The target was a LysR family transcriptional regulator from Gammaproteobacteria, possibly a single domain of it.

Target sequence: MMNEPWQRLPALSLKQLQYFVTLAQLRHFTDTASRLAISQPALSSALRQIETVLGGKLVNRTAATVTLTELGAAILPHAQRILSVAQAAFSDMQQIVEAGGDGTVRIL

Starting nanobody, numbered sequentially along the chain: QVQLVESGGALVQPGGSLRLSCAASGFTLSPLVFRWYRQAPGKEREWVAGMDVETGFTSYEDSVKGRFTISRDDARNTVYLQMNSLKPEDTAVYYCNVLLFLDYWGQGTQVTVSS

All structures and binding effects here were computational predictions, and none was measured experimentally.

## Trial 1: D52N

Binder Asp52, in CDR2, only grazed the target's Lys15 and Ala37. The D52N variant's predicted engagement with the target intensified, and it became the working design. Asn52 packed against target Ala37. An amide is about the size of a carboxylate but costs less to remove from water, which may have let it settle closer.

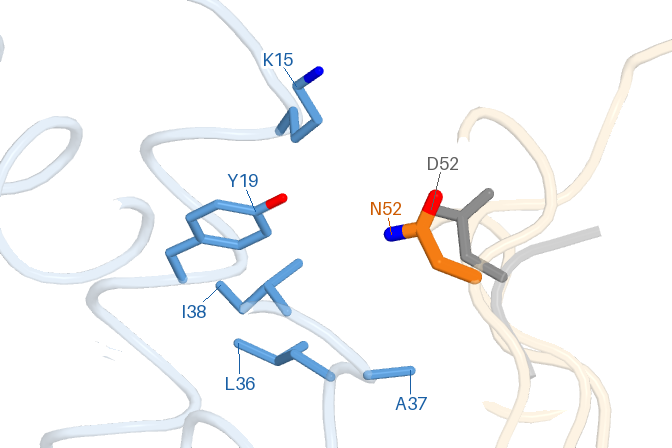
D52N near target Lys15, Leu36 and Ala37, with the old side chain gray, the new one orange and target residues blue. Throughout, dashed lines are the polar contacts of just the one model drawn; only those that persist from model to model count as bonds in the text.

## Trial 2: T28Y/R35L

In CDR1, Thr28 rested on target Gln94 and Val97, while the binder's Arg35 hydrogen-bonded to the backbone of the target's Arg35. With T28Y/R35L, the target was expected to be held far more weakly, and both mutations were dropped. No reliable binding pose emerged. Leucine cannot supply arginine's side-chain hydrogen bond, and tyrosine may have been too bulky, but their effects could not be separated.

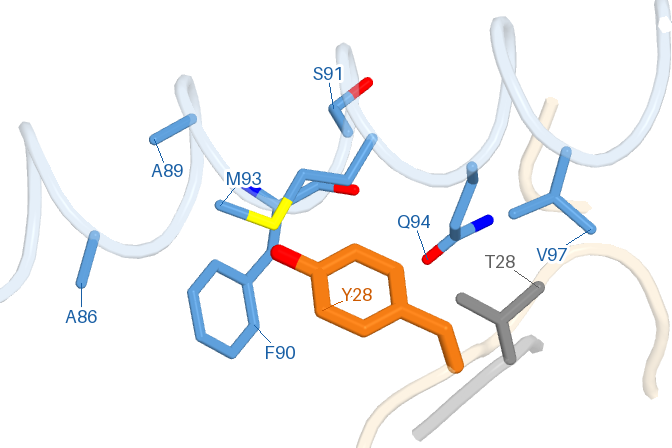
T28Y near target Phe90, Gln94 and Val97, with the variant superimposed on the earlier design's pose.

## Trial 3: L32F/L99M

Binder Leu32 in CDR1 lay against target Lys15, and Leu99 in CDR3 against target Gln18. Engineered into the working design, L32F/L99M greatly loosened predicted binding and was discarded. The complex could not be modelled with confidence, so any explanation was tentative: a rigid ring or a flexible, unbranched chain may have fitted poorly where leucine had sat.

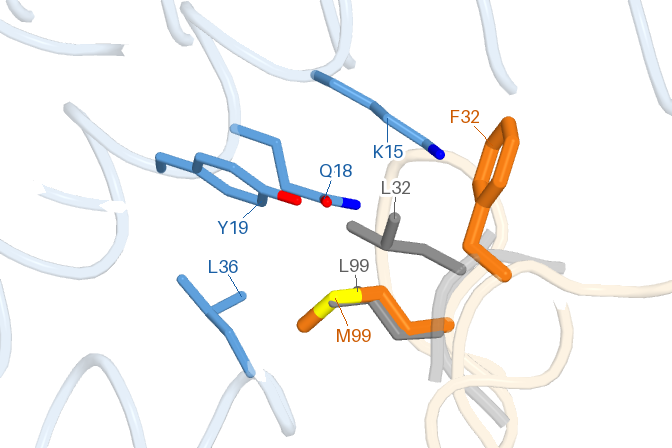
L32F and L99M near target Lys15, Gln18, Tyr19 and Leu36.

## Trial 4: F101W

Phe101, in the binder's CDR3, nestled among target Leu14, Leu83, Ala86, Gln87 and Phe90, and its backbone hydrogen-bonded to target Gln18. Following F101W, the target was predicted to be bound worse than by the working design, so phenylalanine stayed. Tryptophan kept most of the packing but lost the Leu83 contact and the backbone bond. Its larger ring probably could not seat as well in this mostly hydrophobic pocket.

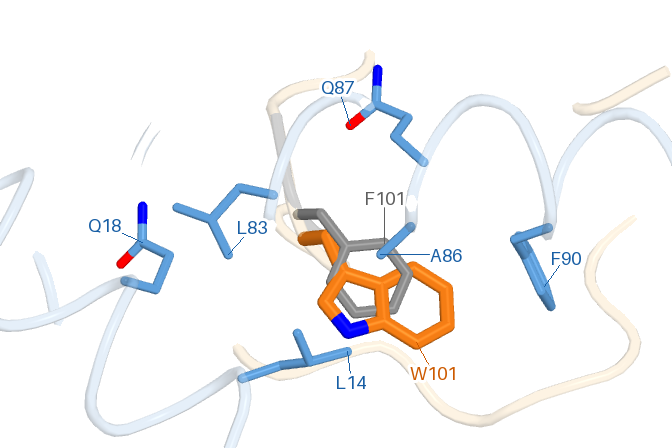
F101W among target Leu14, Gln18, Leu83, Ala86, Gln87 and Phe90.

## Trial 5: V33S/L99M

Binder Val33 in CDR1 packed against target Leu36, and binder Leu99 against target Gln18. The V33S/L99M variant's computed engagement faded sharply, and it was set aside. No trustworthy pose was found. Serine is a poor partner for a leucine side chain, but L99M had now appeared in both this variant and that of trial 3, so it could also have been responsible.

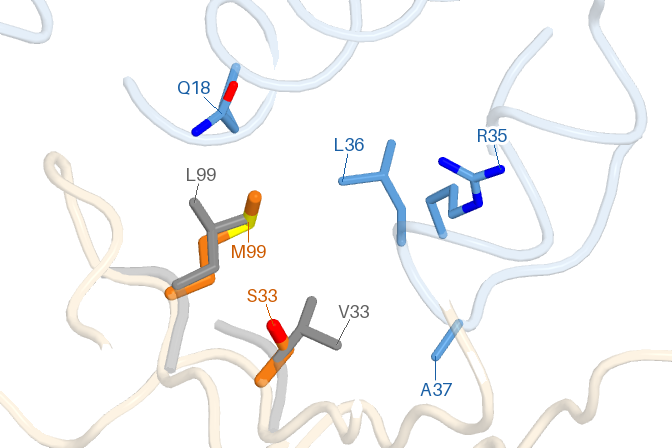
V33S and L99M near target Gln18 and Leu36, with the variant overlaid on the earlier design's pose.

## Trial 6: G26S/L29F

In CDR1, the backbone of Gly26 hydrogen-bonded to target Gln94, and Leu29 touched target Phe90. With G26S/L29F, the target was expected to be held more tightly, and the pair entered the working design. Ser26 kept the backbone bond, while Phe29 contacted both Phe90 and Met93 of the target. Binder Gln1 lost its backbone bond to target Glu98. Wider hydrophobic coverage by the ring was a plausible reason for the gain, though neither mutation was tested alone.

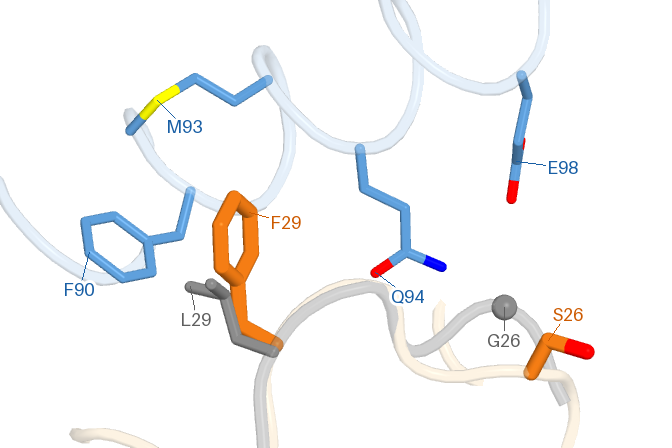
G26S and L29F beside target Phe90, Met93, Gln94 and Glu98.

## Trial 7: S59E/L99F

Ser59, in CDR2, packed against target Ser34 and hydrogen-bonded to its backbone, while binder Leu99 touched target Gln18. Introducing S59E/L99F loosened modelled binding severely, and the working design stood. Glu59 retained the packing but not the bond, likely because a carboxylate cannot donate a hydrogen bond as a hydroxyl does. Phe99 reached target Leu36 as well as Gln18. Hydrogen bonds shifted elsewhere too: binder Thr28 and Leu100 gained them, while Phe101 and Tyr104 lost theirs to target Gln87.

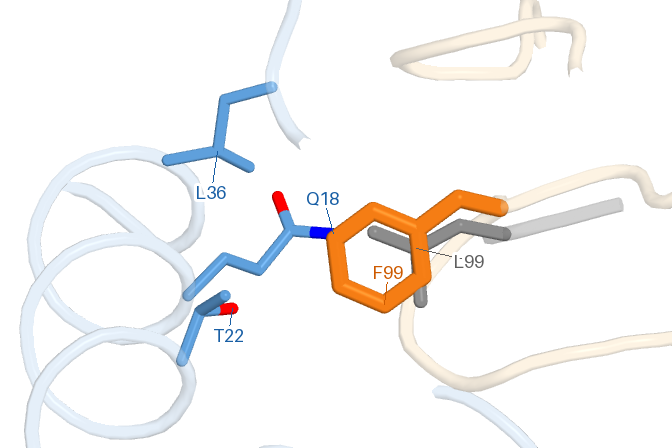
L99F near target Gln18, Thr22 and Leu36.

## Trial 8: S59G/L100Y

Binder Ser59 was bonded to the backbone of target Ser34, whereas Leu100 in CDR3 only brushed target Gln87. Following S59G/L100Y, the target was predicted to be bound far worse, and neither change was kept. Gly59 made no stable contact, and binder Tyr104 lost its hydrogen bond to target Gln87. New bonds from the Tyr100 backbone to target Gln18 and from binder Ser26 to target Glu98 apparently could not compensate.

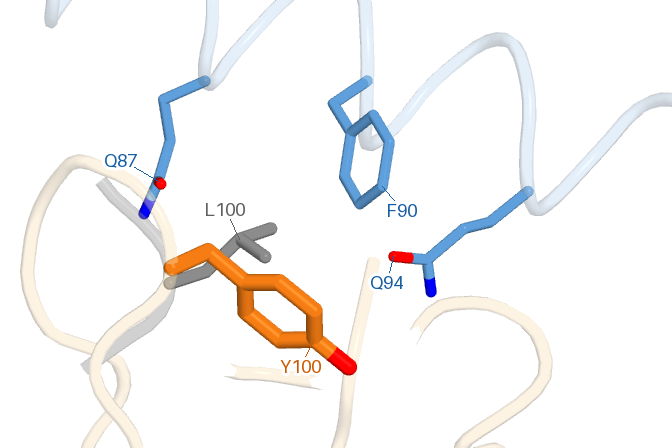
L100Y near target Gln87, Phe90 and Gln94.

## Trial 9: L102F

Leu102, in CDR3, packed against target Gln87 and hydrogen-bonded to it through the backbone. The L102F variant's predicted engagement faded, so leucine was retained. Phe102 spread across target Leu83, Ser84 and Gln87 but lost the backbone bond. Binder Phe101 lost its Leu83 contact and its own bond to Gln87, and Tyr104 no longer packed there. The ring seemed to gain surface by displacing its neighbors.

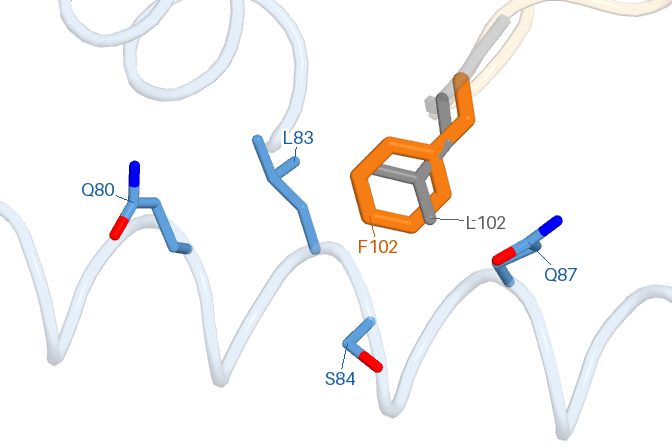
L102F beside target Leu83, Ser84 and Gln87.

## Trial 10: V53S/F57R

In CDR2, Val53 had no lasting contact with the target, and Phe57 lay on the target's loop at Ala37 and Ile38. With V53S/F57R, the target was expected to be held more tightly, and both mutations joined the working design. Ser53 remained out of contact, while Arg57 extended the packing to target Ser39. Arginine's long chain and polar tip may have suited this partly polar loop, although an indirect contribution from Ser53 could not be excluded.

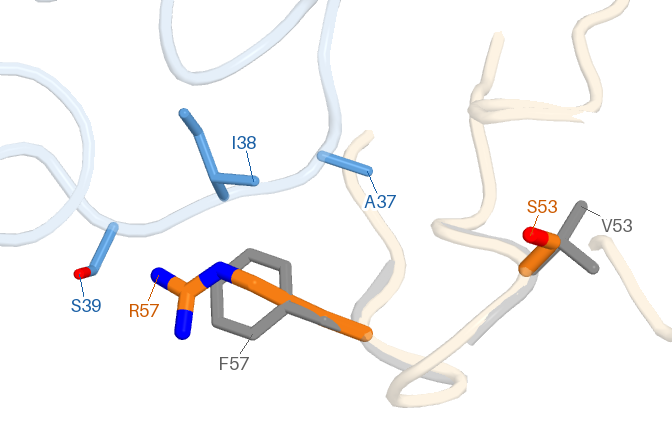
V53S and F57R near target Ala37, Ile38 and Ser39.

## Trial 11: S59G

Binder Ser59, which packed on target Ser34 and bonded to its backbone, was now changed alone. Engineered into the working design, S59G greatly loosened predicted binding and was rejected. Gly59 offered no steady contact, and binder Leu32 lost its packing on target Gln18. The small hydroxyl side chain was probably an important anchor, and its loss could have accounted for much of the decline in trials 7 and 8.

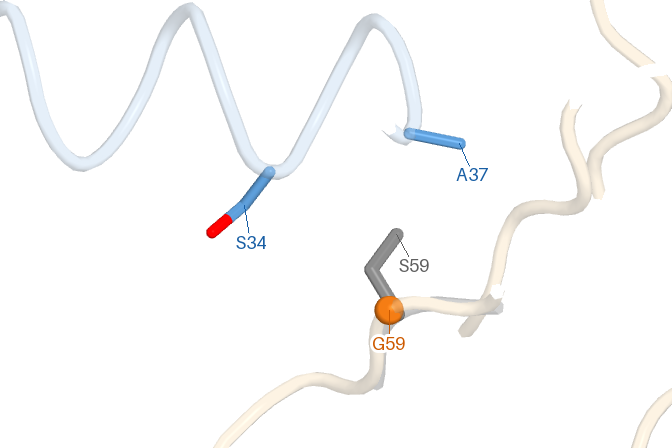
S59G near target Ser34 and Ala37.

## Trial 12: S26T

The backbone of binder Ser26 hydrogen-bonded to target Gln94. Following S26T, the target was predicted to be bound about as well as by the working design, which kept its serine. Thr26 lost the bond and only skimmed target Gln94 and Glu98, suggesting that this peripheral bond contributed little.

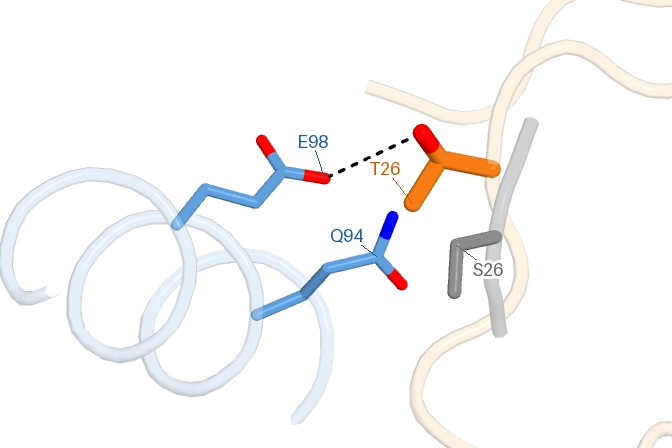
S26T near target Gln94 and Glu98.

## Trial 13: S26G/L102Q

Binder Ser26 made a backbone bond to target Gln94, and binder Leu102 made one to target Gln87 while packing against it. The S26G/L102Q variant's modelled engagement weakened, and it was not carried forward. Gly26 preserved its bond. Gln102 still packed on Gln87 and hydrogen-bonded to it, but no longer through the backbone. Binder Phe101 lost its Leu83 contact and Gln87 bond, and Leu32 slipped off target Gln18. The resemblance to trial 9 suggested, without proving, that position 102 was the cause.

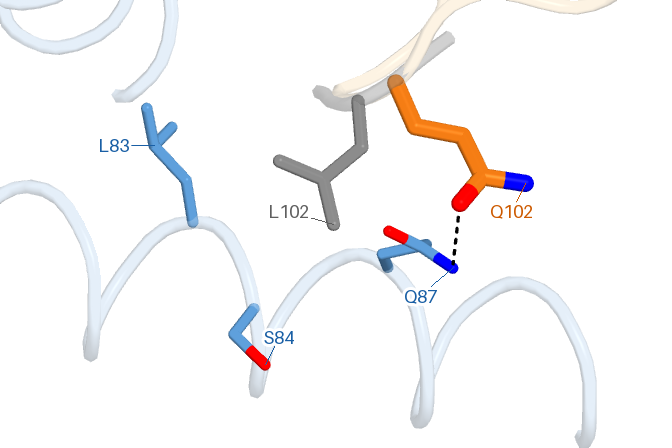
L102Q beside target Leu83, Ser84 and Gln87.

## Trial 14: V33A/N52D

Binder Val33 packed against target Leu36. In the working design, Asn52 hydrogen-bonded to that residue's backbone and rested on target Ala37. With V33A/N52D, the target was expected to be held much more weakly, so both were discarded. Ala33 scarcely reached Leu36, and Asp52 kept the Ala37 contact without the bond. Binder Phe101 also lost its backbone bond to target Gln18. In line with trial 1, position 52 appeared to need a hydrogen-bond donor, and the shorter side chain at 33 may have added to the loss.

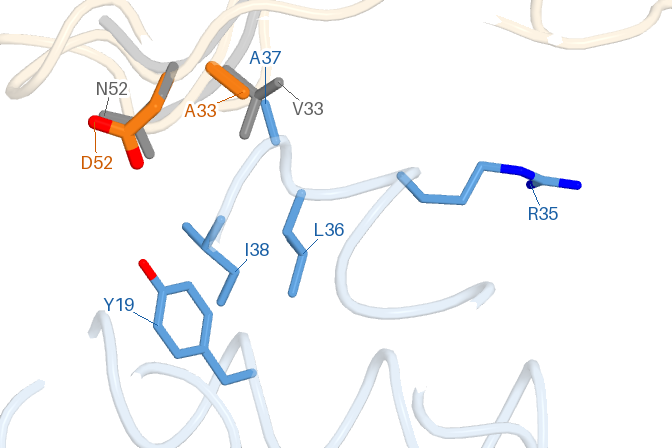
V33A and N52D near target Arg35, Leu36 and Ala37.

## Trial 15: F27G/L32D

In CDR1, Phe27 made only glancing contact with target Gln94, while Leu32 packed against target Lys15 and Gln18. Introducing F27G/L32D loosened computed binding, and the working design was unchanged. Gly27 had no stable contact, and Asp32 traded the packing for a hydrogen bond to Gln18. CDR3 gained some contacts, but binder Ser26, Thr28 and Phe29 lost theirs with target Gln94, Val97 and Met93, respectively. Phe27 may have supported the shape of CDR1 despite hardly touching the target.

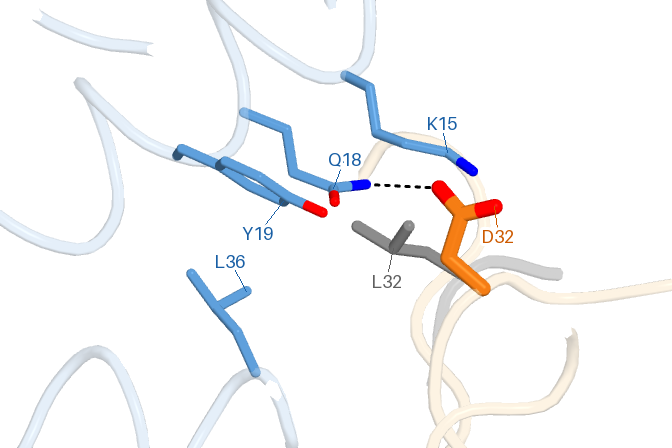
L32D near target Lys15, Gln18 and Tyr19.

## Trial 16: G50S

Gly50, in CDR2, lay just within reach of target Ala37. Following G50S, the target was predicted to be bound about as well as before, and the mutation was not adopted. Ser50 added a hydrogen bond to the backbone of target Arg35. That bond may simply have repaid the cost of taking the hydroxyl out of water.

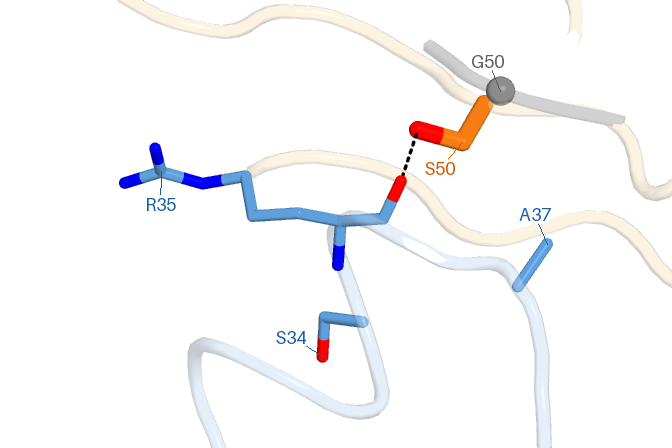
G50S near target Ser34, Arg35 and Ala37.

## Trial 17: L32Y/L102S

Binder Leu32 packed against target Lys15 and Gln18, and binder Leu102 held target Gln87 through packing and a backbone bond. The L32Y/L102S variant's predicted engagement faded, and both leucines stayed. Tyr32 kept the same partners, whereas Ser102 lost the bond and only grazed target Gln18 and Gln87. The contacts pointed toward serine being too small at 102, though a cost from tyrosine remained possible.

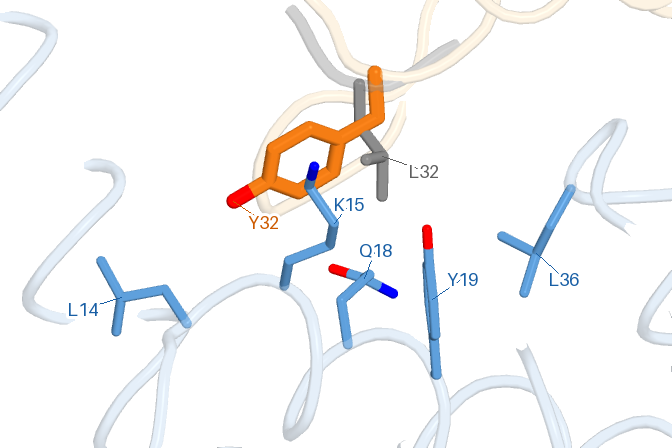
L32Y near target Lys15, Gln18 and Tyr19.

## Trial 18: N52D/R57S

Binder Asn52 bonded to the backbone of target Leu36 and packed on Ala37, while binder Arg57 lay along target Ala37, Ile38 and Ser39. With N52D/R57S, the target was expected to be held far more weakly, and the variant was dropped. Asp52 again kept its packing but lost the bond, and Ser57 hardly reached Ala37. Together they probably released much of CDR2's grip on this loop.

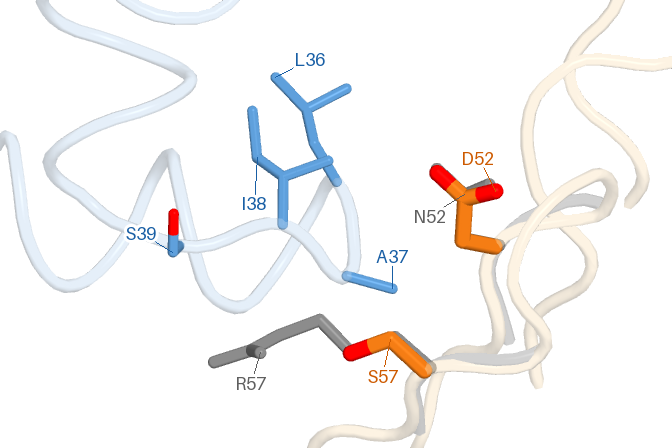
N52D and R57S near target Leu36, Ala37, Ile38 and Ser39.

## What the predictions favored

The best design was the one reached in trial 10, carrying G26S/L29F/D52N/V53S/F57R. Its interface was modelled with confidence, and it was predicted to bind far better than the starting nanobody.

Final sequence: QVQLVESGGALVQPGGSLRLSCAASSFTFSPLVFRWYRQAPGKEREWVAGMNSETGRTSYEDSVKGRFTISRDDARNTVYLQMNSLKPEDTAVYYCNVLLFLDYWGQGTQVTVSS

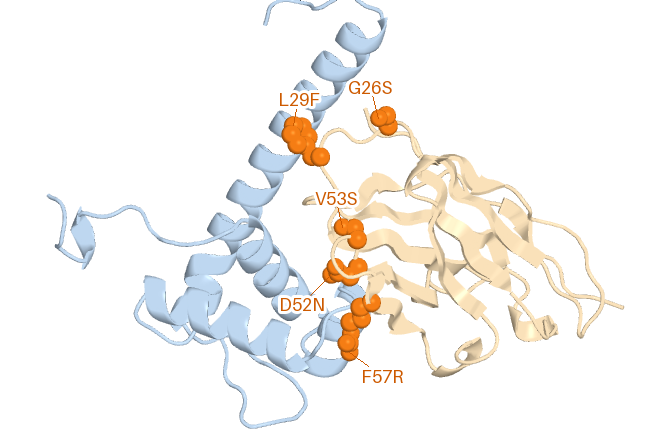
The whole final complex, with the target pale blue, the binder pale orange and the side chains that differ from the start as orange spheres.

In CDR3, the predictions favored phenylalanine at 101, filling the pocket of target Leu14, Leu83, Ala86, Gln87 and Phe90 while its backbone bonded to Gln18 and Gln87. Binder Leu102 and Tyr104 also held Gln87. Larger rings at 101 or 102 were disfavored, as were variants with polar residues at 102 or replacements for Leu99.

Around target Ser34 to Ser39, the predictions favored side chains able to donate hydrogen bonds to the backbone: binder Arg35, Asn52 and Ser59. Binder Val33, Trp47 and the long Arg57 supplied packing, and Glu54 formed a salt bridge with target Lys15. In CDR1, the best design placed Leu32 on target Lys15 and Gln18, Phe29 on Phe90 and Met93, and Thr28 on Gln94 and Val97, though none of these was varied alone.

The changes most clearly to avoid were glycine at 59 and aspartate at 52. Variants with glutamate at 59 or shortened side chains at 27, 33 or 57 also fared poorly, always alongside another mutation. Positions 26 and 50 tolerated small substitutions. Overall, the predictions favored preserving the backbone-directed hydrogen bonds around the target's loop and the close fit of CDR3 over simply adding contacts.